Design review of an antibody Fv against ribosomal protein uL23

The target is uL23, a protein of the large ribosomal subunit that lies near the exit of the polypeptide tunnel. The site addressed here combines a strand and helix near its N-terminus with the loop that forms its C-terminal tail.

Target sequence: MNILIKPIITEKATKDAEDNNIFGFVVNPKANKVEIKKAVEATYGVSVEKVRTMNVRPNRRTRHTKTGTQTGKTNAYKKAIVQVAEGDTIDFYSNI

Starting heavy and light variable domains: VH: EVQLVQSGAEVKKPGESLKISCKGSGYTSPNSPIGWVRQMPGKGLEWMGIIFIEFDITRYSPSFQGQVTISADKSITTAYLQWSSLKASDTAMYYCARSQYRARTKEQYWGQGTLVTVSS VL: DIVMTQTPLSSPVTLGQPASISCRSSQSLQNKKGNNLLSWLQQRPGQPPRLLIYKASNRLSGVPDRFSGSGAGTDFTLKISRVEAEDVGVYYCMQTYTLRPTFGGGTKVEIK

Predicted structure:
């Protein structure tokens, strides 16, 4: 099971990382905090102090057809906010 | 060991398209983006943008937004820089580069450079 | 974008003598932890750039200790305590405070 889907890459996320050593990820909705912690530690070689998660609600779309009403929705996703131990870092942004 | 190998030098005419490559090896983590840097003849370094190959997430310098396309093929760990219509002012050396942390030690790798010459 | 200004443009030095390169940023590069997100790169003639120093003062592995970085906020300095022939090249400062790094204009170090 892939736990870490993608990092959150924004100017705000960059500041959170540099100022507070906090890193955001989109994670598998079925992943729990223990699995996320282990995945981040294994992937980046860092110590994780704390993981917080939030489920992002899907936007619902309703489509009306001649045969009836159809409801579709975007997939829900889970966001993880990962606090990395003092002295460790994840350097997403320094490619040079 | 991380290595970045770039495609060979190119001589082109204005208006032609071009796609140059930067093939990476030794990736141990999806968090290590590849960046592109331009150096015009006799000039300094200019950051063009980055790509996270594993996630297909790109970011561009404002000066290069809409001027080039940065892309990747994850299956061969290769990043690309491409132009749909080259100009003489695109004549430059193009480098790819990558940084990572291993055991809290910073490491940085550069490709050998790809010289692109655009002249009529 | 953050503007990076280097001085001097050219630094001819006598072999074995020190060199000093200045870099100034248009805004502070210091984060809340006190880290200064400023790097120094070296480009020898005909070669790709090479990272020497990151976070203002941290030398990469394999960089000789004659190279040192200092400074904070908006003012930074790279020093070479005793210039050797292999140190000839162009030196760039670069900020990584934002997602869009920017470089200084470069300083050419050459032997006179």

All structures and binding effects described here are computed, with no measurement behind them. Residues are numbered sequentially along each chain, not by an antibody scheme.

In the starting design, heavy CDR-H2 lies against target Ile5, Lys6, Pro7 and Ile9, while light CDR-L1 covers target Glu18 to Asn21. The target's tail runs past CDR-H1 and CDR-H3, and its last residue, Ile96, sits between the heavy and light domains. Each variant is made from the baseline, meaning the best design so far, and is compared with it.

1. Introduced into this binder, heavy Asn31→Trp, Ala97→Asn and Arg104→Thr are together a predicted setback for binding. In the baseline, heavy Asn31 in CDR-H1 rests against target Tyr44 and Phe92. In CDR-H3, Ala97 grazes target Asn95 and Ile96, and Arg104 lies against target Asp88. The variant cannot be placed reliably on the target, so its contacts are unknown. Added bulk, a polar group near the target's tail and a lost positive charge are all possible causes that this variant cannot separate. The starting design remains the baseline.

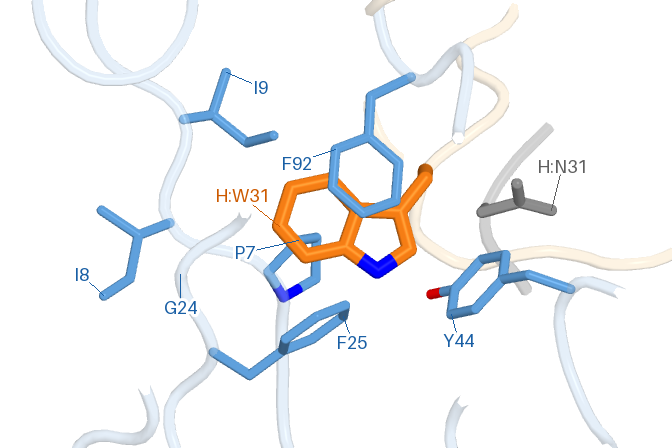
Heavy Asn31→Trp is laid onto the earlier design's pose near target Tyr44 and Phe92, with the old side chain in gray, the new one in orange and target residues in blue. In every panel, a dashed line is a polar contact in that particular model; the discussion ignores those that don't recur across predictions.

2. Benchmarked against the baseline, the light Lys32→His variant ranks lower for predicted binding. Light Lys32 in CDR-L1 lies against target Asp19 and hydrogen-bonds to it through its own backbone. Histidine is shorter and mostly uncharged, so it may complement this acidic patch less well. That remains an inference, because the variant has no dependable pose. Lysine stays.

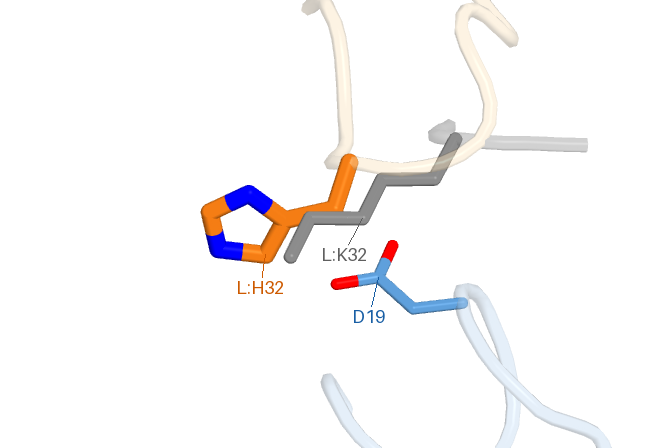
Light Lys32→His is shown beside target Asp19.

3. The binder with heavy Ser29→Thr, heavy Arg98→Gln and light Lys33→Pro is predicted to match the baseline. Heavy Ser29 in CDR-H1 hydrogen-bonds to the backbone of target Thr43, and heavy Arg98 in CDR-H3 skims target Asn95, but neither replacement keeps a steady contact. In CDR-L1, light Lys33 lies along target Asp19, Asn20 and Asn21, whereas proline meets only Asp19. The lost contacts seem to matter little, unless the mutations offset one another. None is carried forward.

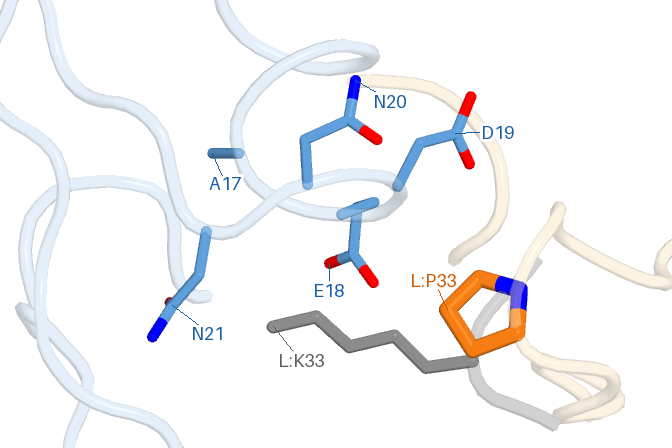
Light Lys33→Pro is shown with target Ala17 to Asn21.

4. Against the baseline, the combination of light Asn31→Ser, Lys33→Arg and Arg100→His is predicted to win on binding by a wide margin. In CDR-L1, Ser31 still touches and hydrogen-bonds to target Glu18, though it lacks asparagine's bond to that residue's backbone. Light Arg33 stays against target Asp19, gives up Asn20 and Asn21, and bonds to the backbone of target Ala17 and Glu18. Light Asn35 also gains a bond to target Glu18, while light position 100 in CDR-L3 only grazes target Glu11 before and after. Arginine suits the exposed carbonyls at a helix end, and a smaller serine may let the loop settle, but this variant assigns credit to no single mutation. All three enter the baseline.

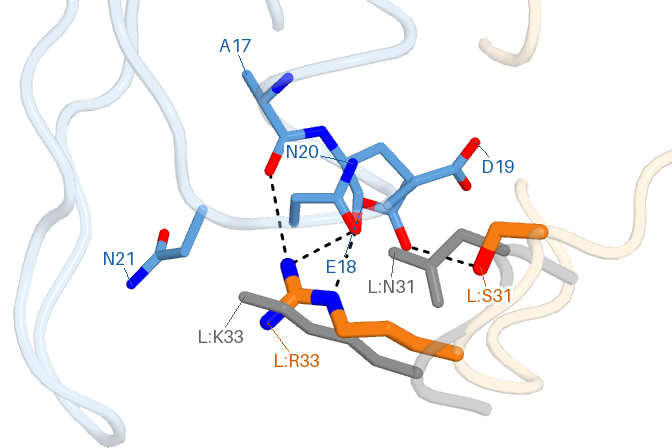
Light Lys33→Arg and Asn31→Ser are shown with target Ala17 to Asn21.

5. Where heavy Phe52→Trp is made, the binder's predicted affinity climbs. Both aromatic side chains at this CDR-H2 position rest on target Ile9, but tryptophan adds a hydrogen bond to the backbone of target Phe92. Its ring NH is a donor that phenylalanine lacks, which plausibly explains the gain, even though light Leu99 loses its packing against target Glu11. Heavy Trp52 is carried forward.

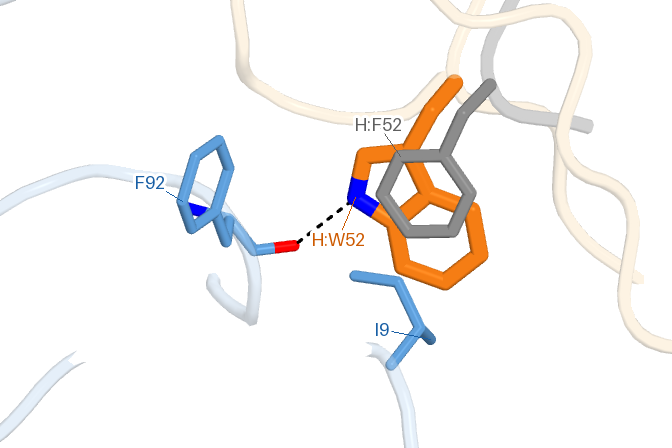
Heavy Phe52→Trp is shown with target Ile9 and Phe92.

6. The next mutation is heavy Pro33→Asn, and the computed outcome for binding is an improvement. Proline at this CDR-H1 position only brushes target Asp91, Phe92, Ser94 and Asn95, whereas asparagine hydrogen-bonds to the backbone of Ser94. Nearby, heavy Asn31 leaves target Tyr44 to bond with the backbone of target Asp91, and heavy Pro30 takes its place against Tyr44. Heavy Trp47 gains packing against target Asn95, while heavy Ser99 loses it against target Ser94. A small polar side chain appears to suit the tail's exposed backbone. Heavy Asn33 joins the baseline.

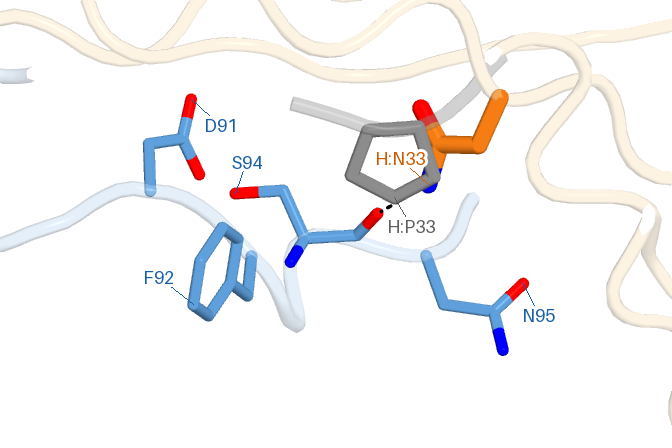
Heavy Pro33→Asn is shown with target Asp91, Phe92, Ser94 and Asn95.

7. Introduced into this binder, heavy Arg104→Leu is a large setback for predicted binding. In the current baseline this CDR-H3 arginine hydrogen-bonds to the backbone of target Gly87, and with leucine no trustworthy pose emerges. Leucine offers neither a side-chain donor nor a positive charge to this acidic stretch, and either loss may be responsible. Variant 1, which also removes the arginine, is consistent with that reading. The mutation is dropped.

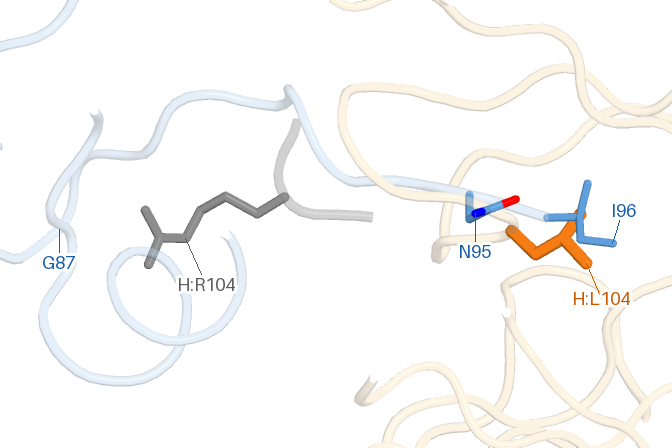
Heavy Arg104→Leu is laid onto the earlier design's pose, with target Gly87, Asn95 and Ile96.

8. Benchmarked against the baseline, the light His100→Arg variant ranks about equally for predicted binding. Restoring the starting residue in CDR-L3 turns a marginal contact with target Glu11 into a salt bridge, and heavy Gln108 gains a bond to the backbone of target Ile96. The cost of stripping water from the charges may cancel the benefit. The tie also suggests that histidine contributes little to the gain in variant 4. The baseline keeps light His100.

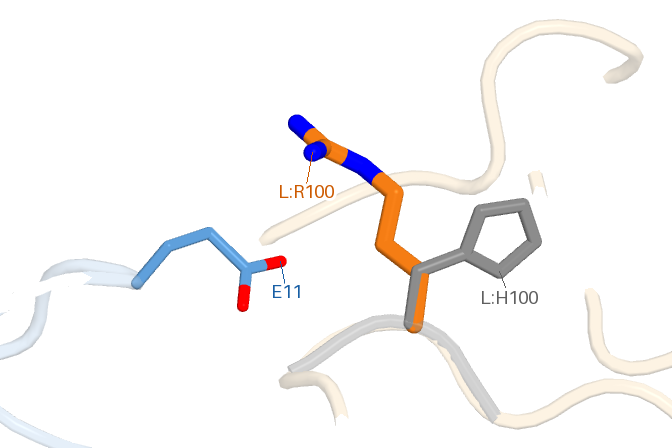
Light His100→Arg is shown beside target Glu11.

9. The binder with light Arg33→Lys, Tyr97→Phe and Thr98→Gln is expected to bind about as well as the baseline. Lysine keeps the bond to the backbone of target Glu18 and lies against Glu18 and Asp19, but loses the bond to target Ala17. In CDR-L3, positions 97 and 98 remain at the fringe of target Lys15 and Glu11, respectively. The backbone of light His100 gains a bond to target Glu11, and heavy Gln108 bonds to the backbone of target Ile96. Arginine thus seems replaceable at light 33, at least in this combination. The baseline is unchanged.

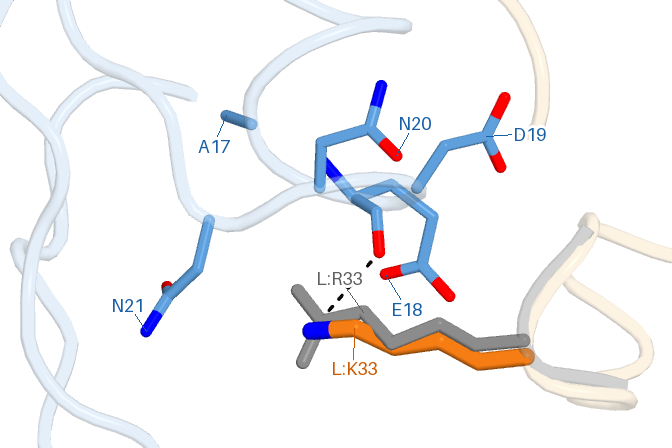
Light Arg33→Lys is shown with target Ala17 to Asn21.

10. Against the baseline, light Leu99→Tyr is predicted to lose on binding. This CDR-L3 leucine fits against target Ile9, Thr10, Glu11 and Thr14, and its backbone bonds to target Glu11 and Asn95. Tyrosine keeps much of this but loses the Ile9 contact and the Glu11 bond, while heavy Arg104 gains packing against target Gly87. The longer, flat ring probably fits this surface less well than a branched aliphatic side chain. Leucine stays.

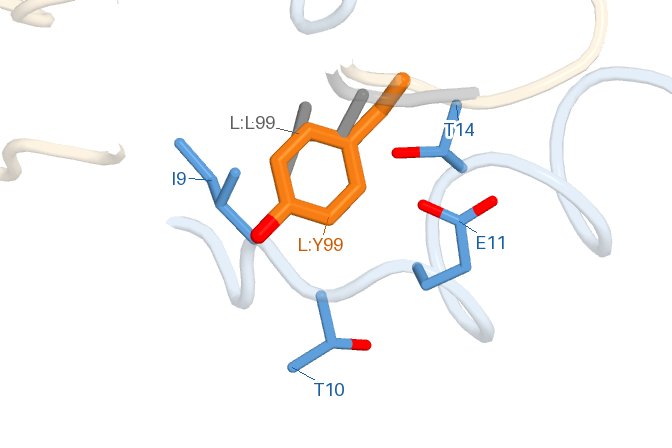
Light Leu99→Tyr is shown with target Ile9, Thr10, Glu11 and Thr14.

11. Where heavy Gly35→Val is made, modelled affinity is preserved. Glycine at the end of CDR-H1 scarcely reaches target Ile96, whereas valine presses against both Asn95 and Ile96. Heavy Asn31, Arg104 and Trp110 gain packing against target Asp91, Gly87 and Ile96, respectively. However, heavy Trp47 and light Phe103 lose their packing against Ile96, and heavy Ser99 loses its bond to the backbone of target Asn95. The extra bulk seems only to redistribute contacts, and valine is not adopted.

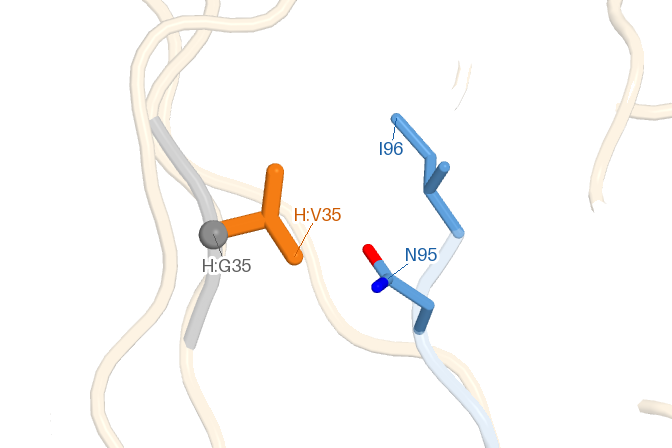
Heavy Gly35→Val is shown with target Asn95 and Ile96.

12. A different mutation is made at the same position, heavy Gly35→Ser, and the computed outcome for binding is essentially no change. Where glycine only grazes target Ile96, serine hydrogen-bonds to target Asn95, and heavy Gln108 gains a bond to the Ile96 backbone. These bonds may merely replace ones made with water. The baseline keeps glycine.

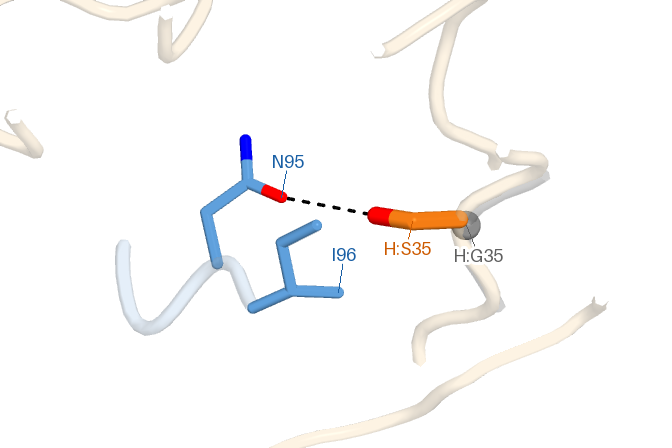
Heavy Gly35→Ser is shown with target Asn95 and Ile96.

13. Introduced together, heavy Gln100→Pro, Ala103→Pro and Gln108→Asn are a predicted setback for binding. All lie in CDR-H3. Heavy position 100 loses its faint contact with target Asp91 and Ser94, position 103 begins to brush target Tyr44 to Val46 and Thr89, and position 108 stays marginal at the tail. Heavy Tyr101 loses its backbone bond to target Asp91, and heavy Trp47 and light Phe103 lose packing against target Asn95 and Ile96, respectively. Gains elsewhere, including a salt bridge from heavy Lys106 to target Asp91, apparently do not compensate. The prolines may distort the loop, but no mutation is isolated and none is kept.

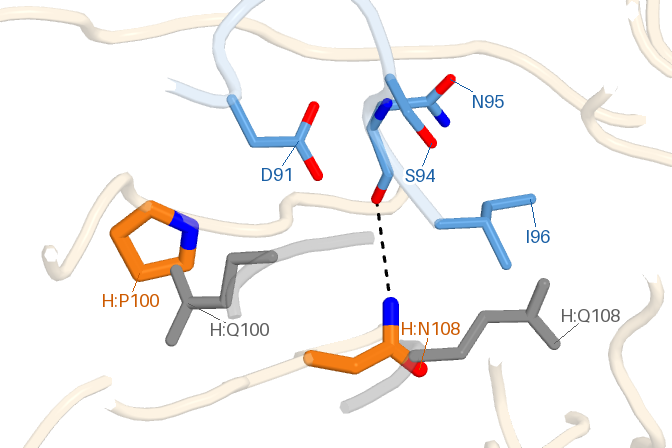
Heavy Gln108→Asn and Gln100→Pro are shown with target Asp91, Ser94, Asn95 and Ile96.

14. Benchmarked against the baseline, the light Ser31→Arg variant ranks about level for predicted binding. Arginine at this CDR-L1 position lies against target Lys15 and Glu18 without serine's hydrogen bond to Glu18. Light Lys32 gains a bond to target Asn20, while light Arg33 loses its bonds to the backbone of target Ala17 and Glu18. The loop seems able to meet this helix through more than one polar arrangement. Serine stays.

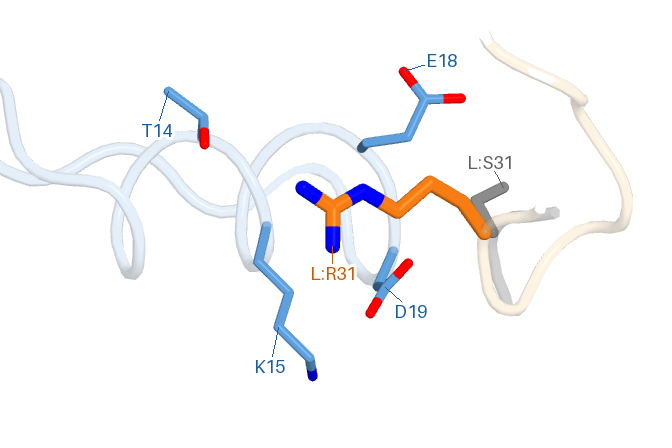
Light Ser31→Arg is shown with target Thr14, Lys15, Glu18 and Asp19.

15. The binder with heavy Tyr101→Pro is predicted to underperform the baseline. This CDR-H3 position bonds through its backbone to target Asp91 in both designs, so the losses appear elsewhere. Heavy Pro30 leaves target Tyr44, and heavy Asn31 and Trp47 lose their bonds to target Asp91 and Asn95, respectively, although heavy Gln108 gains packing against target Ile96. Proline's constrained backbone may alter how the tail is seated. Tyrosine is retained.

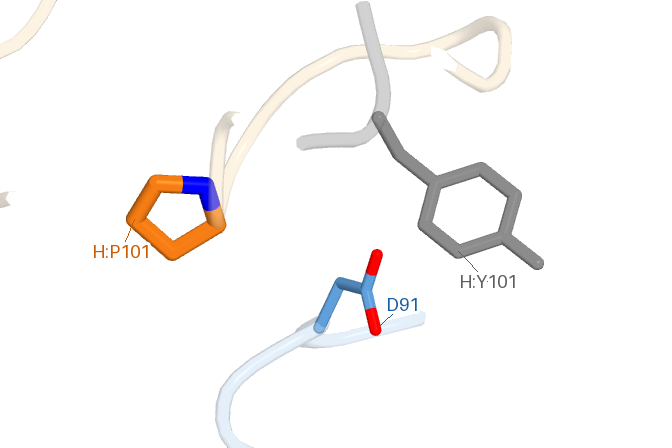
Heavy Tyr101→Pro is shown beside target Asp91, with the old binder laid onto the new pose.

16. Against the baseline, heavy Asn33→Tyr is predicted to lose heavily on binding. The bond from this CDR-H1 position to the backbone of target Ser94 disappears, and tyrosine finds no stable contact. The binder shifts, bringing heavy Tyr101 and Arg102 against target Thr14. Heavy Pro30 leaves target Tyr44, and heavy Asn31 and Trp47 lose their bonds to target Asp91 and Asn95. The ring is probably too large for a space that accommodates proline or asparagine. The mutation is dropped.

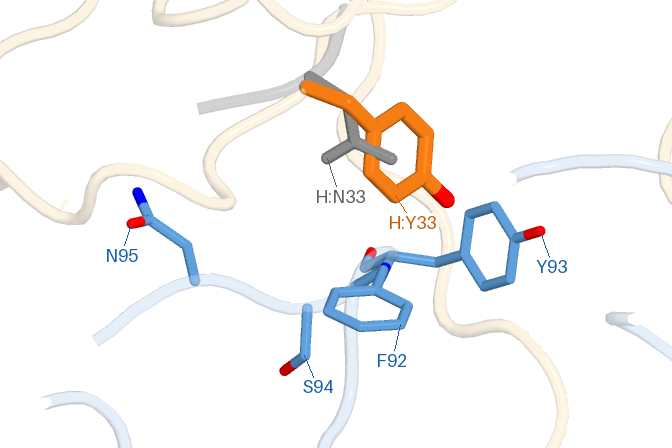
Heavy Asn33→Tyr is shown with target Phe92, Tyr93, Ser94 and Asn95.

The best design overall is variant 6, which carries light Asn31→Ser, Lys33→Arg and Arg100→His with heavy Phe52→Trp and Pro33→Asn. It ranks far above the start for predicted binding, and its interface is modelled with confidence.

Final sequences: VH: EVQLVQSGAEVKKPGESLKISCKGSGYTSPNSNIGWVRQMPGKGLEWMGIIWIEFDITRYSPSFQGQVTISADKSITTAYLQWSSLKASDTAMYYCARSQYRARTKEQYWGQGTLVTVSS VL: DIVMTQTPLSSPVTLGQPASISCRSSQSLQSKRGNNLLSWLQQRPGQPPRLLIYKASNRLSGVPDRFSGSGAGTDFTLKISRVEAEDVGVYYCMQTYTLHPTFGGGTKVEIK

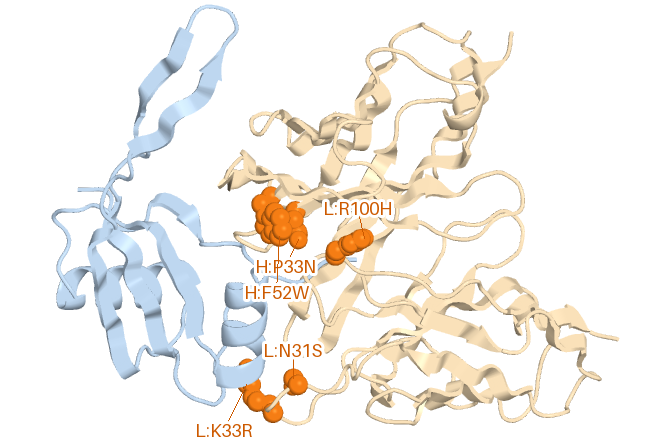
The whole final complex is shown with the target in pale blue, the binder in pale orange and the side chains that differ from the start as orange spheres.

The predictions favor a binder that hydrogen-bonds to the backbone of the target's tail. The clearest preferences are a compact polar asparagine at heavy 33 for target Ser94, an aromatic donor, tryptophan, at heavy 52 for target Phe92, and arginine at heavy 104 for target Gly87. They also favor leucine over tyrosine at light 99, beside target Ile9. Heavy Trp47 and Ala97 and light Met94 and Phe103 form a hydrophobic seat for target Ile96, though none is varied alone.

At target Glu18 and Asp19, the predictions favor a polar CDR-L1 that keeps lysine at light 32. Light Ser31 with Arg33 serves well, but arginine at 31 ranks similarly, as does lysine at 33 in combination. Heavy 35 accepts glycine, serine or valine, and light 100 accepts histidine or arginine, with no predicted reward for their added contacts. The changes to avoid are a bulky ring at heavy 33 or light 99, loss of the basic side chain at heavy 104 or light 32, and proline at heavy 101 and possibly elsewhere in CDR-H3.